Interviewer: What chemical problem does this site pose?

Designer: The target, a DUF2314 domain-containing protein, offers greasy loop side chains mixed with charged and polar ones. A binder has to cover the former without leaving the latter short of partners. Every structure and outcome here is a prediction, with no affinity measurement behind it.

Interviewer: The target sequence is: MLRQKISFINGEEMNRLHPATFEIPSENFRRNVPDGAYVKVGLKKEGEMSERFWAKVTKSRVVDGNIRYEAEVSNDLVFYNYKFGDKIGFGPENVLGYTEN

The starting 92-residue minibinder is: MIKVDRKTAAELILALLKEEAKKQPEEYYFDILPGIAAIFMGVDVEELDELYEDIAPYLDPIQRRFVREVIEVAKRKAGDPGFVERLFFPAR

Computed backbone of the complex, before any changes:
């Protein structure tokens, strides 16, 4: 029996499936998010409501040829137990939006 | 804390959901989630079920599920006056 997992929404996959309506930042932006930038990411869990929220990127690194971002949650969530300041990690495929603040 | 009477809350929720419905349904109206939660948190907790009944006839099944889930969070958070302020990111 598979355990249900909380995961980040894959925006690249969603954009591929729904190109006219699921918009994401350019690949160049998503692969080059600067430290200090606020990006929108989302969490999902099978059978539950998804939730998008803001995170401040604090570091990026390359792991096995893949870009990984470390970020801090920038607002409390309604459906999930993440709070302002919690540390999270994700990749360019998970970057759903950005703001210049 | 911003208080909202039930009639005003119903009108605001329906207006927000109408605008959000122009987007893809698979998004489940998440761009408005902090605003929806803030409105429900501004209504007396004992009125939330009646508020649901006031707006449910105007909602499709996806909207009803979304609204119901946010109301349940608002009920659990009724004793936390800072919850709403923490839902919005701190950019200014």
């Amino acid at each position: 029996m598979l355990r249900q997992k909380i995961s980040f929404i894959n925006g690249e996959e969603m954009n591929r499936l729904h190109p006219a309506t699921f918009e994401i930042p350019s690949e160049n932006f998503r692969r080059n998010v600067p430290d200090g930038a606020y990006v929108k990411v989302g969490l999902k869990k099978e059978g539950e409501m998804s939730e998008r929220f803001w995170a401040k990127v604090t570091k990026s690194r390359v792991v096995d040829g893949n870009i990984r971002y470390e970020a801090e949650v920038s607002n409390d969530l309604v459906f999930y137990n993440y709070k302002f300041g919690d540390k999270i990690g994700f990749g360019p495929e998970n970057v759903l939006g950005y703001t210049e603040n | 804390m911003i208080k909202v009477d039930r009639k005003t809350a119903a009108e605001l929720i329906l207006a927000l959901l109408k605008e959000e419905a122009k987007k893809q349904p698979e998004e489940y109206y998440f761009d408005i989630l902090p605003g929806i939660a803030a409105i429900f948190m501004g209504v007396d907790v004992e009125e939330l079920d009646e508020l649901y009944e006031d707006i449910a006839p105007y909602l499709d099944p996806i909207q009803r599920r979304f609204v119901r889930e946010v109301i349940e969070v608002a009920k659990r958070k009724a004793g936390d006056p800072g919850f709403v302020e923490r839902l919005f990111f701190p950019a200014r």

How do they meet?

Designer: The binder's Leu33 and fourth and fifth helices cover the target's Met49, Val78 and Phe79, with binder loops on either side.

Interviewer: What happens with aspartate 31 to asparagine in the binder?

Designer: The mutant ranks worse. Loop residue Asp31 forms a salt bridge with the target's Lys40, and with asparagine no reliable binding mode emerges. The shape is similar, so the lost charge probably matters.

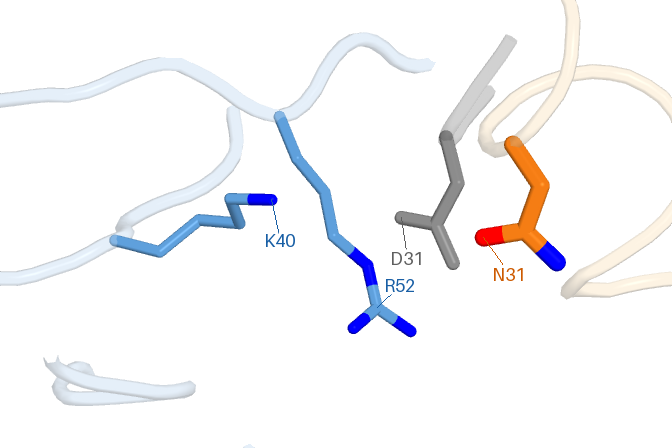
Aspartate 31 to asparagine near the target's Lys40 and Arg52, with the old side chain gray, the new one orange and target residues blue. Each close-up shows one of several predicted models, with close polar atoms joined by dashes; the discussion ignores those that don't recur across predictions.

Interviewer: And alanine 91 to proline?

Designer: The ranking is essentially unchanged. Neither side chain in this tail position holds a lasting target contact, and alanine stays.

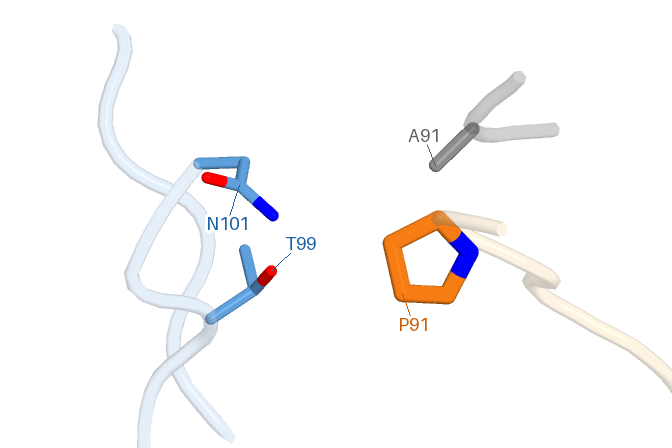
Alanine 91 to proline, with the target's Thr99 and Asn101.

Interviewer: Phenylalanine 30 to methionine?

Designer: The calculation disfavors it. Loop residue Phe30 rests on the target's Ser50, whereas the mutant's placement is uncertain. A rigid ring may brace this loop better than a flexible chain.

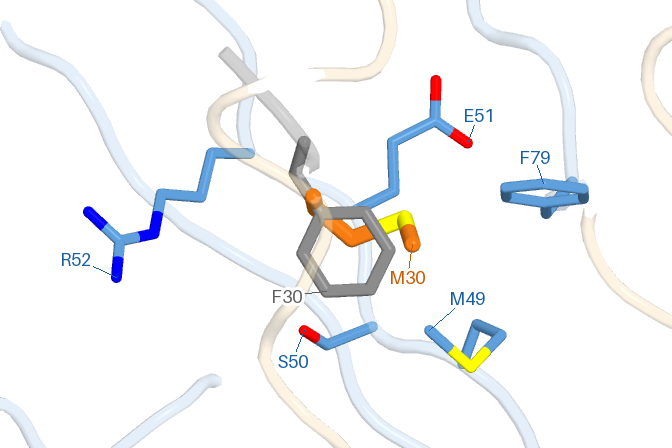
Phenylalanine 30 to methionine, with the target's Met49 through Arg52 and Phe79.

Interviewer: What about phenylalanine 83 to valine?

Designer: Predicted affinity decreases sharply. From the fifth helix, Phe83 presses against the target's Val78. Valine is probably too short to replace it, and the complex cannot be modelled with confidence.

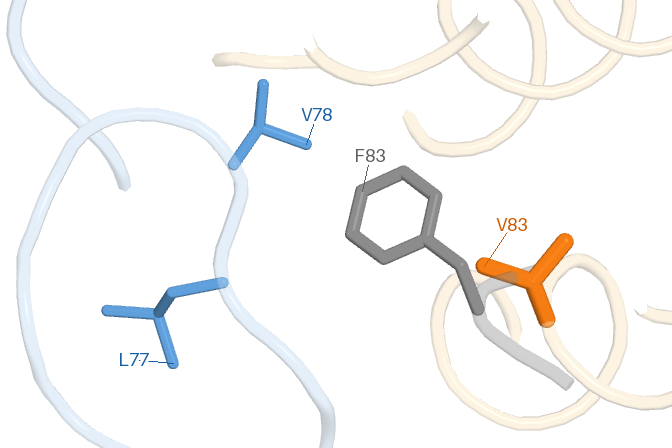
Phenylalanine 83 to valine, beside the target's Leu77 and Val78.

Interviewer: Take phenylalanine 30 to leucine, glutamate 69 to isoleucine and arginine 92 to tyrosine together.

Designer: That mutant ranks far worse, with no dependable pose. Originally, Phe30 meets the target's Ser50, helical Glu69 lies on Met49 and Phe79, and terminal Arg92 grazes Asn101. Losing the ring at 30 may hurt again, but the swaps cannot be separated.

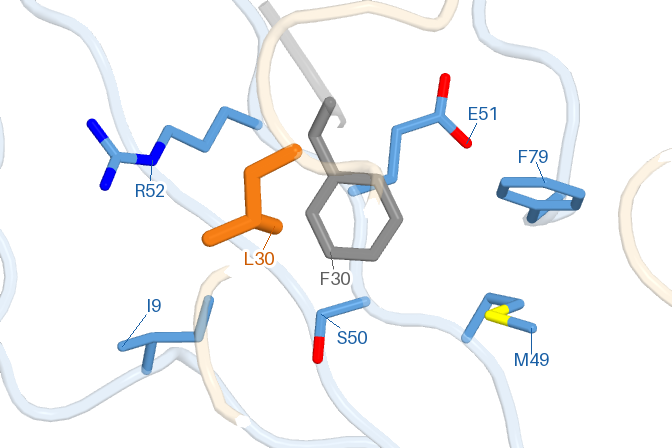
Phenylalanine 30 to leucine, with the target's Ile9, Met49 through Arg52, and Phe79.

Interviewer: Glutamate 20 to aspartate, leucine 33 to proline and isoleucine 62 to valine?

Designer: They are strongly disfavored, leaving the binder's position unresolved. Of the original residues, only Leu33, in the second helix, steadily touches the target, at Glu51, Val78 and Phe79. Proline could remove that packing and distort the helix, though it is not tested alone.

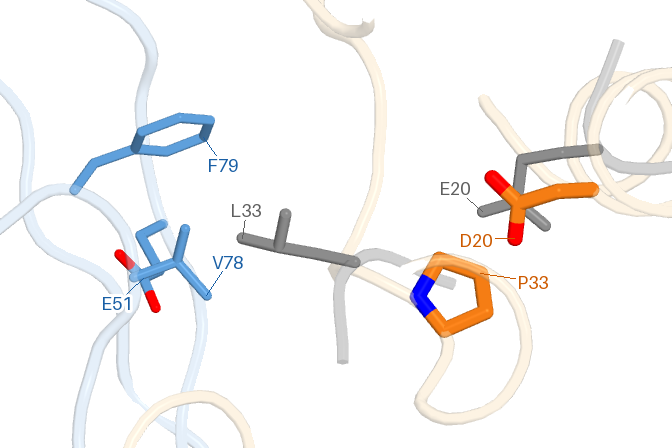
Leucine 33 to proline and glutamate 20 to aspartate, laid onto the earlier pose, with the target's Glu51, Val78 and Phe79.

Interviewer: How does proline 25 to aspartate fare?

Designer: It ranks better and becomes the running best. Pro25 has no stable target contact, and Asp25 only brushes the target's Arg52. A freer loop or an attraction between opposite charges might help, but so faint a contact explains little.

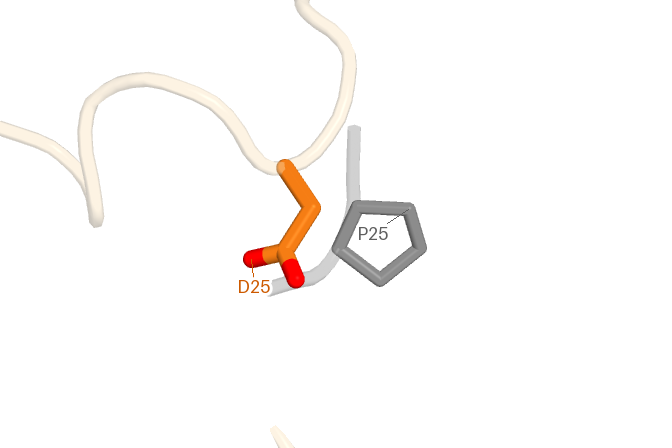
Proline 25 to aspartate, with no target residue close enough to draw.

Interviewer: Phenylalanine 88 to methionine, on that design?

Designer: Predicted affinity decreases. Both side chains in this tail position merely skim the target's Asn75, so the contacts do not account for the drop.

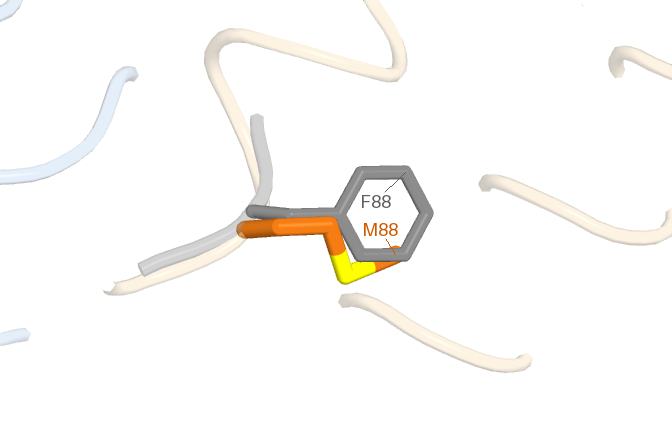
Phenylalanine 88 to methionine, with no target residue in drawing range.

Interviewer: Glutamine 24 to arginine, leucine 33 to isoleucine and arginine 92 to glutamate?

Designer: This mutant ranks far worse. Position 24 lets go of the target's Thr21, and position 92 trades packing on Asn101 for a light touch on Phe84. Ile33 keeps leucine's partners, yet the fourth helix loses some contact with the target's Met49 and Phe79. A new salt bridge from the binder's Asp31 to Arg52 evidently does not compensate.

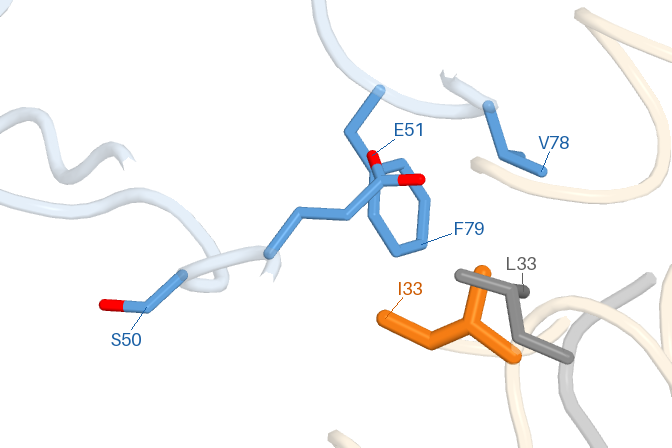
Leucine 33 to isoleucine, with the target's Ser50, Glu51, Val78 and Phe79.

Interviewer: Proline 34 to histidine, aspartate 60 to threonine and phenylalanine 89 to leucine?

Designer: The calculation favors them, and all carry forward. Where Pro34 had no steady partner, His34 in the second helix hydrogen-bonds to the target's Glu51 and leans on Asn75. In the tail, Leu89 keeps the target's Tyr38 and Trp54 but gives up Ser74 and Thr99. Position 60 stays off the interface. The new hydrogen bond is a plausible contributor, though no swap is isolated.

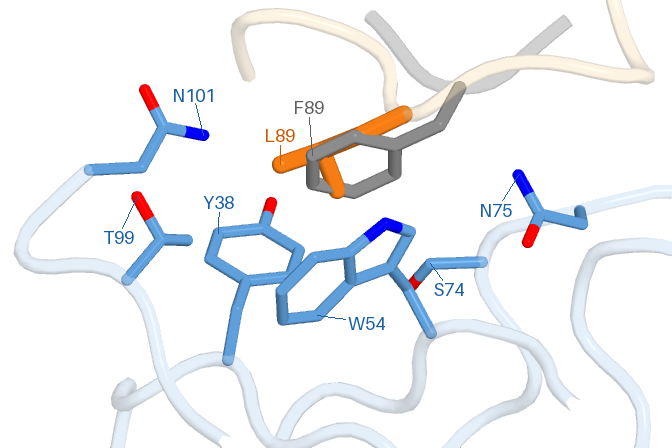
Phenylalanine 89 to leucine, with the target's Tyr38, Trp54, Ser74, Asn75, Thr99 and Asn101.

Interviewer: Valine 45 to leucine, lysine 77 to arginine and arginine 92 to proline?

Designer: Predicted affinity increases, making this the running best. Unlike lysine, Arg77 on the fourth helix forms a salt bridge with the target's Asp76, perhaps through its longer reach. The binder's Val73 also regains Phe79. Leu45 has no steady target contact, and Pro92 drops a faint one with Asn101. The credit belongs to the set.

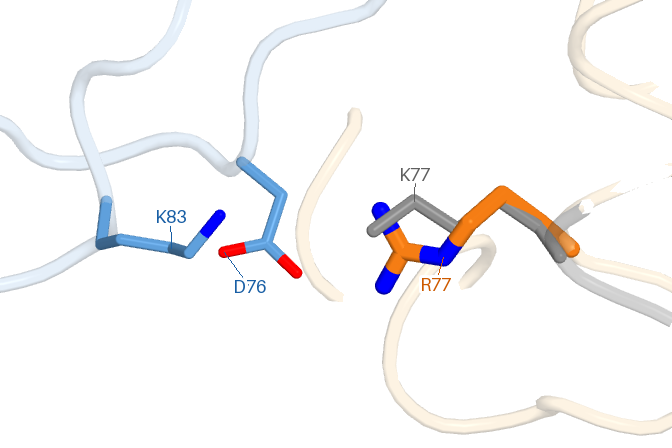
Lysine 77 to arginine, with the target's Asp76 and Lys83.

Interviewer: Glutamate 27 to proline, tyrosine 28 to glutamate and phenylalanine 40 to leucine?

Designer: These are heavily disfavored. Loop residue Tyr28 lies along the target's Gly47, Glu48 and Met49 and hydrogen-bonds with Ser50. Glu28 retains only Met49 and the backbone pairing with Ser50, and its charge may be unwelcome near Glu48. Positions 27 and 40 lack steady target contacts but could alter the binder's shape.

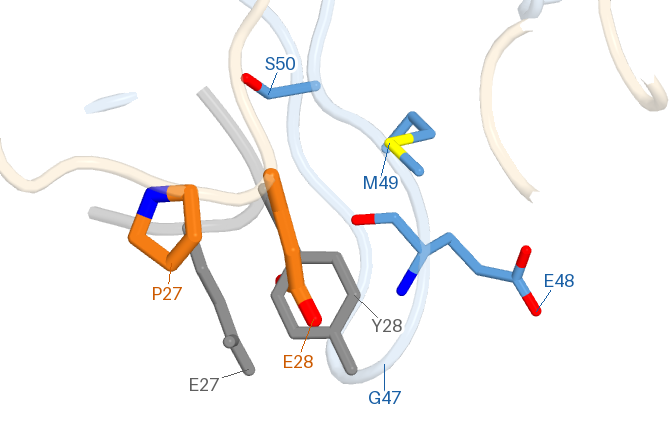
Tyrosine 28 to glutamate and glutamate 27 to proline, with the target's Gly47 through Ser50.

Interviewer: Aspartate 25 to glutamate, arginine 65 to lysine and arginine 86 to alanine?

Designer: The mutant ranks far worse and has no convincing pose. In the running best, Asp25 now sits against the target's His18, Thr21 and Phe22, hydrogen-bonding to Thr21. Arg65 bonds to the target's Gly47 backbone and pairs with Glu48, while Arg86 pairs with Asp76 and covers Phe84. Alanine cannot form a salt bridge, and the other swaps change reach, so any could contribute.

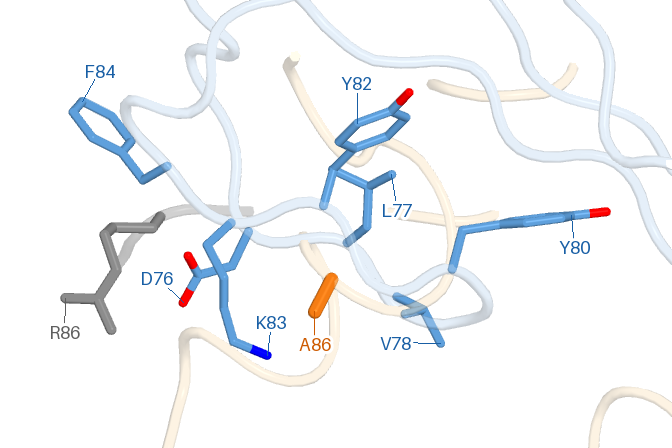
Arginine 86 to alanine, laid onto the earlier pose, with target residues including Asp76, Val78 and Phe84.

Interviewer: What about returning aspartate 25 to proline?

Designer: Predicted affinity falls steeply. Proline loses the hydrogen bond to the target's Thr21 and the packing around it, and the distant binder Leu89 leaves Tyr38 and Trp54. This single swap suggests that Asp25 helps seat the whole binder.

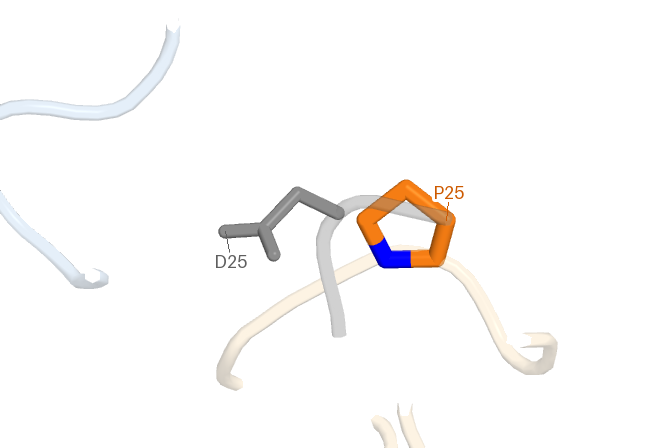
Aspartate 25 to proline, with the old binder laid onto the new pose and no target residue near enough to draw.

Interviewer: Lysine 7 to glutamate, alanine 56 to lysine and threonine 60 to asparagine?

Designer: The calculation strongly disfavors them. None of these positions holds a target contact before or after, yet the binder's Ile62, Val73 and Leu89 slip off Met49, Phe79 and Tyr38 respectively. The effect appears indirect, and its cause is unclear.

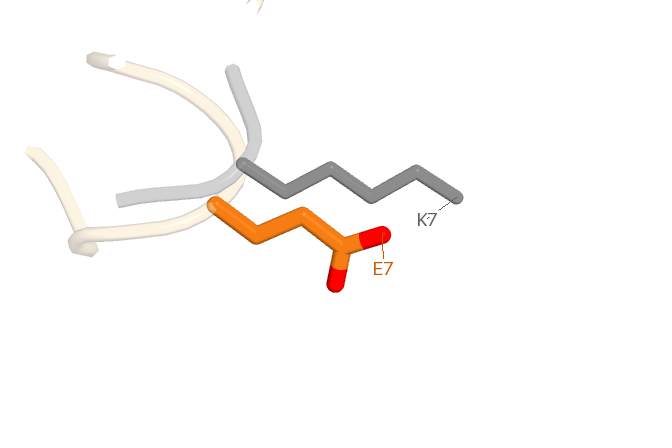
Lysine 7 to glutamate, with no target residue within drawing distance.

Interviewer: Aspartate 25 to glutamine, glutamate 26 to arginine and glutamate 69 to aspartate?

Designer: Together they rank far worse. Gln25 only grazes the target's His18 and Thr21. Arg26 loses glutamate's packing on Met14 and hydrogen bond to His18. Asp69, like glutamate, touches the target's Phe79 and sits near the like-charged Glu48. The contact changes point toward the loop swaps, without proving it.

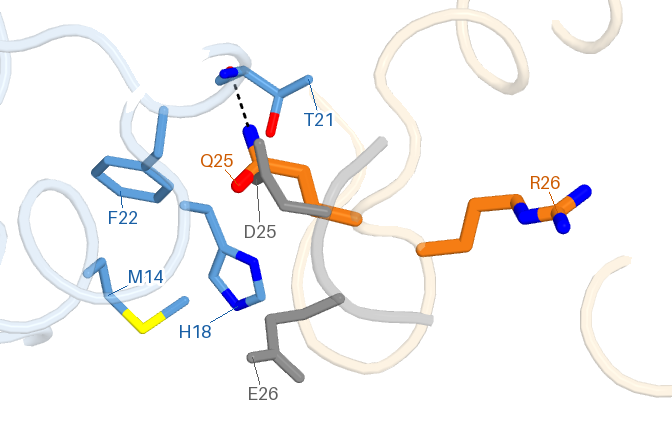
Aspartate 25 to glutamine and glutamate 26 to arginine, with the target's Met14, His18, Thr21 and Phe22.

Interviewer: Tyrosine 28 to leucine?

Designer: Predicted affinity decreases greatly. Leucine keeps the packing on the target's Gly47 through Met49 and the backbone pairing with Ser50, but a further hydrogen bond to Ser50 disappears. Farther off, the binder's Leu89 leaves Tyr38 and Trp54. Tyrosine's broad ring may position the loop in a way that hydrophobicity alone cannot.

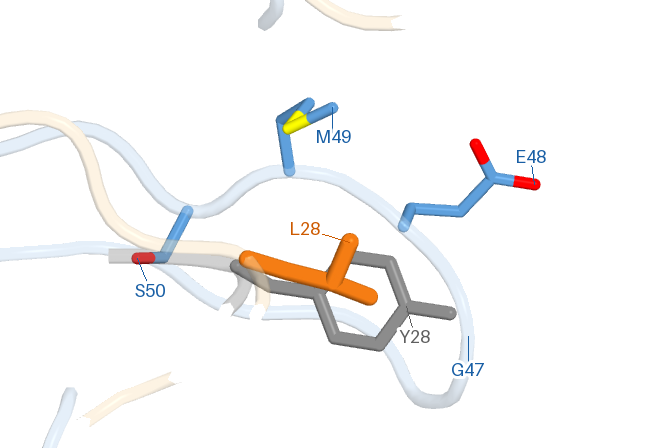
Tyrosine 28 to leucine, with the target's Gly47 through Ser50.

Interviewer: Arginine 65 to aspartate, phenylalanine 88 to threonine and leucine 89 to alanine?

Designer: This mutant is strongly disfavored. Asp65 loses arginine's links to the target's Gly47 and Glu48, barely reaches Met49, and presumably repels Glu48. Ala89 gives up Tyr38 and Trp54, though its backbone bonds to Asn75. Position 88 stays marginal. Both charge reversal and lost bulk could matter.

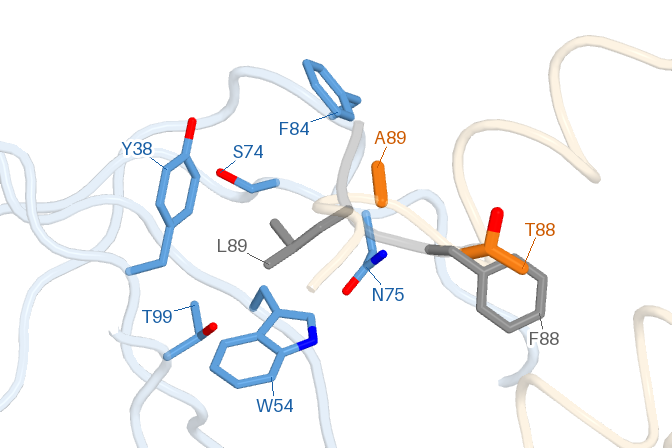
Leucine 89 to alanine and phenylalanine 88 to threonine, with target residues including Tyr38, Trp54 and Asn75.

Interviewer: Which design comes out best overall?

Designer: The one carrying Asp25, His34, Leu45, Thr60, Arg77, Leu89 and Pro92. It ranks far better than the start, with a confidently predicted interface.

Its sequence is: MIKVDRKTAAELILALLKEEAKKQDEEYYFDILHGIAAIFMGVDLEELDELYEDIAPYLTPIQRRFVREVIEVAKRRAGDPGFVERLFLPAP

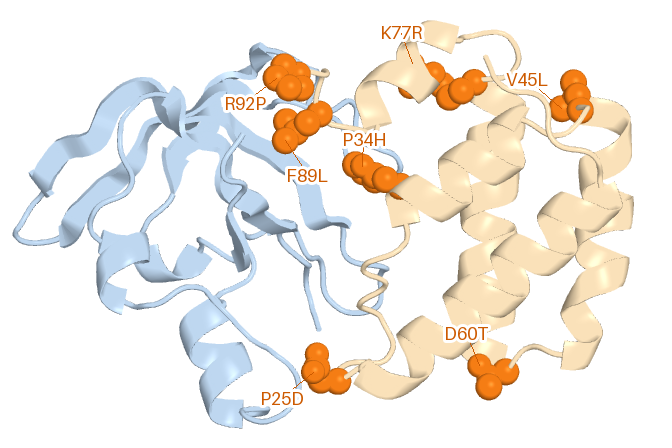
The final complex, with the target pale blue, the binder pale orange and side chains that differ from the start as orange spheres.

Interviewer: So what does this target want from a binder?

Designer: The predictions favor hydrophobic cover for the target's Met49, Val78 and Phe79, supplied by Phe30, Leu33, Phe66, Val70, Val73 and Phe83. Around that, they favor aspartate at 25 for the target's Thr21, tyrosine at 28 along Gly47 through Ser50, and a negative charge at 31 near Lys40 or Arg52.

Support is less direct for Glu26 facing the target's His18, His34 facing Glu51, Arg65 facing Glu48, Arg77 and Arg86 facing Asp76, and Leu89 on Tyr38 and Trp54, because those positions change only in combinations.

The calculations argue against replacing the rings at 28, 30, 83 or 88, putting proline at 25, or neutralizing 31. Acids at 28 or 65 and proline at 33 also look risky, and even positions away from the interface cannot be assumed free to change.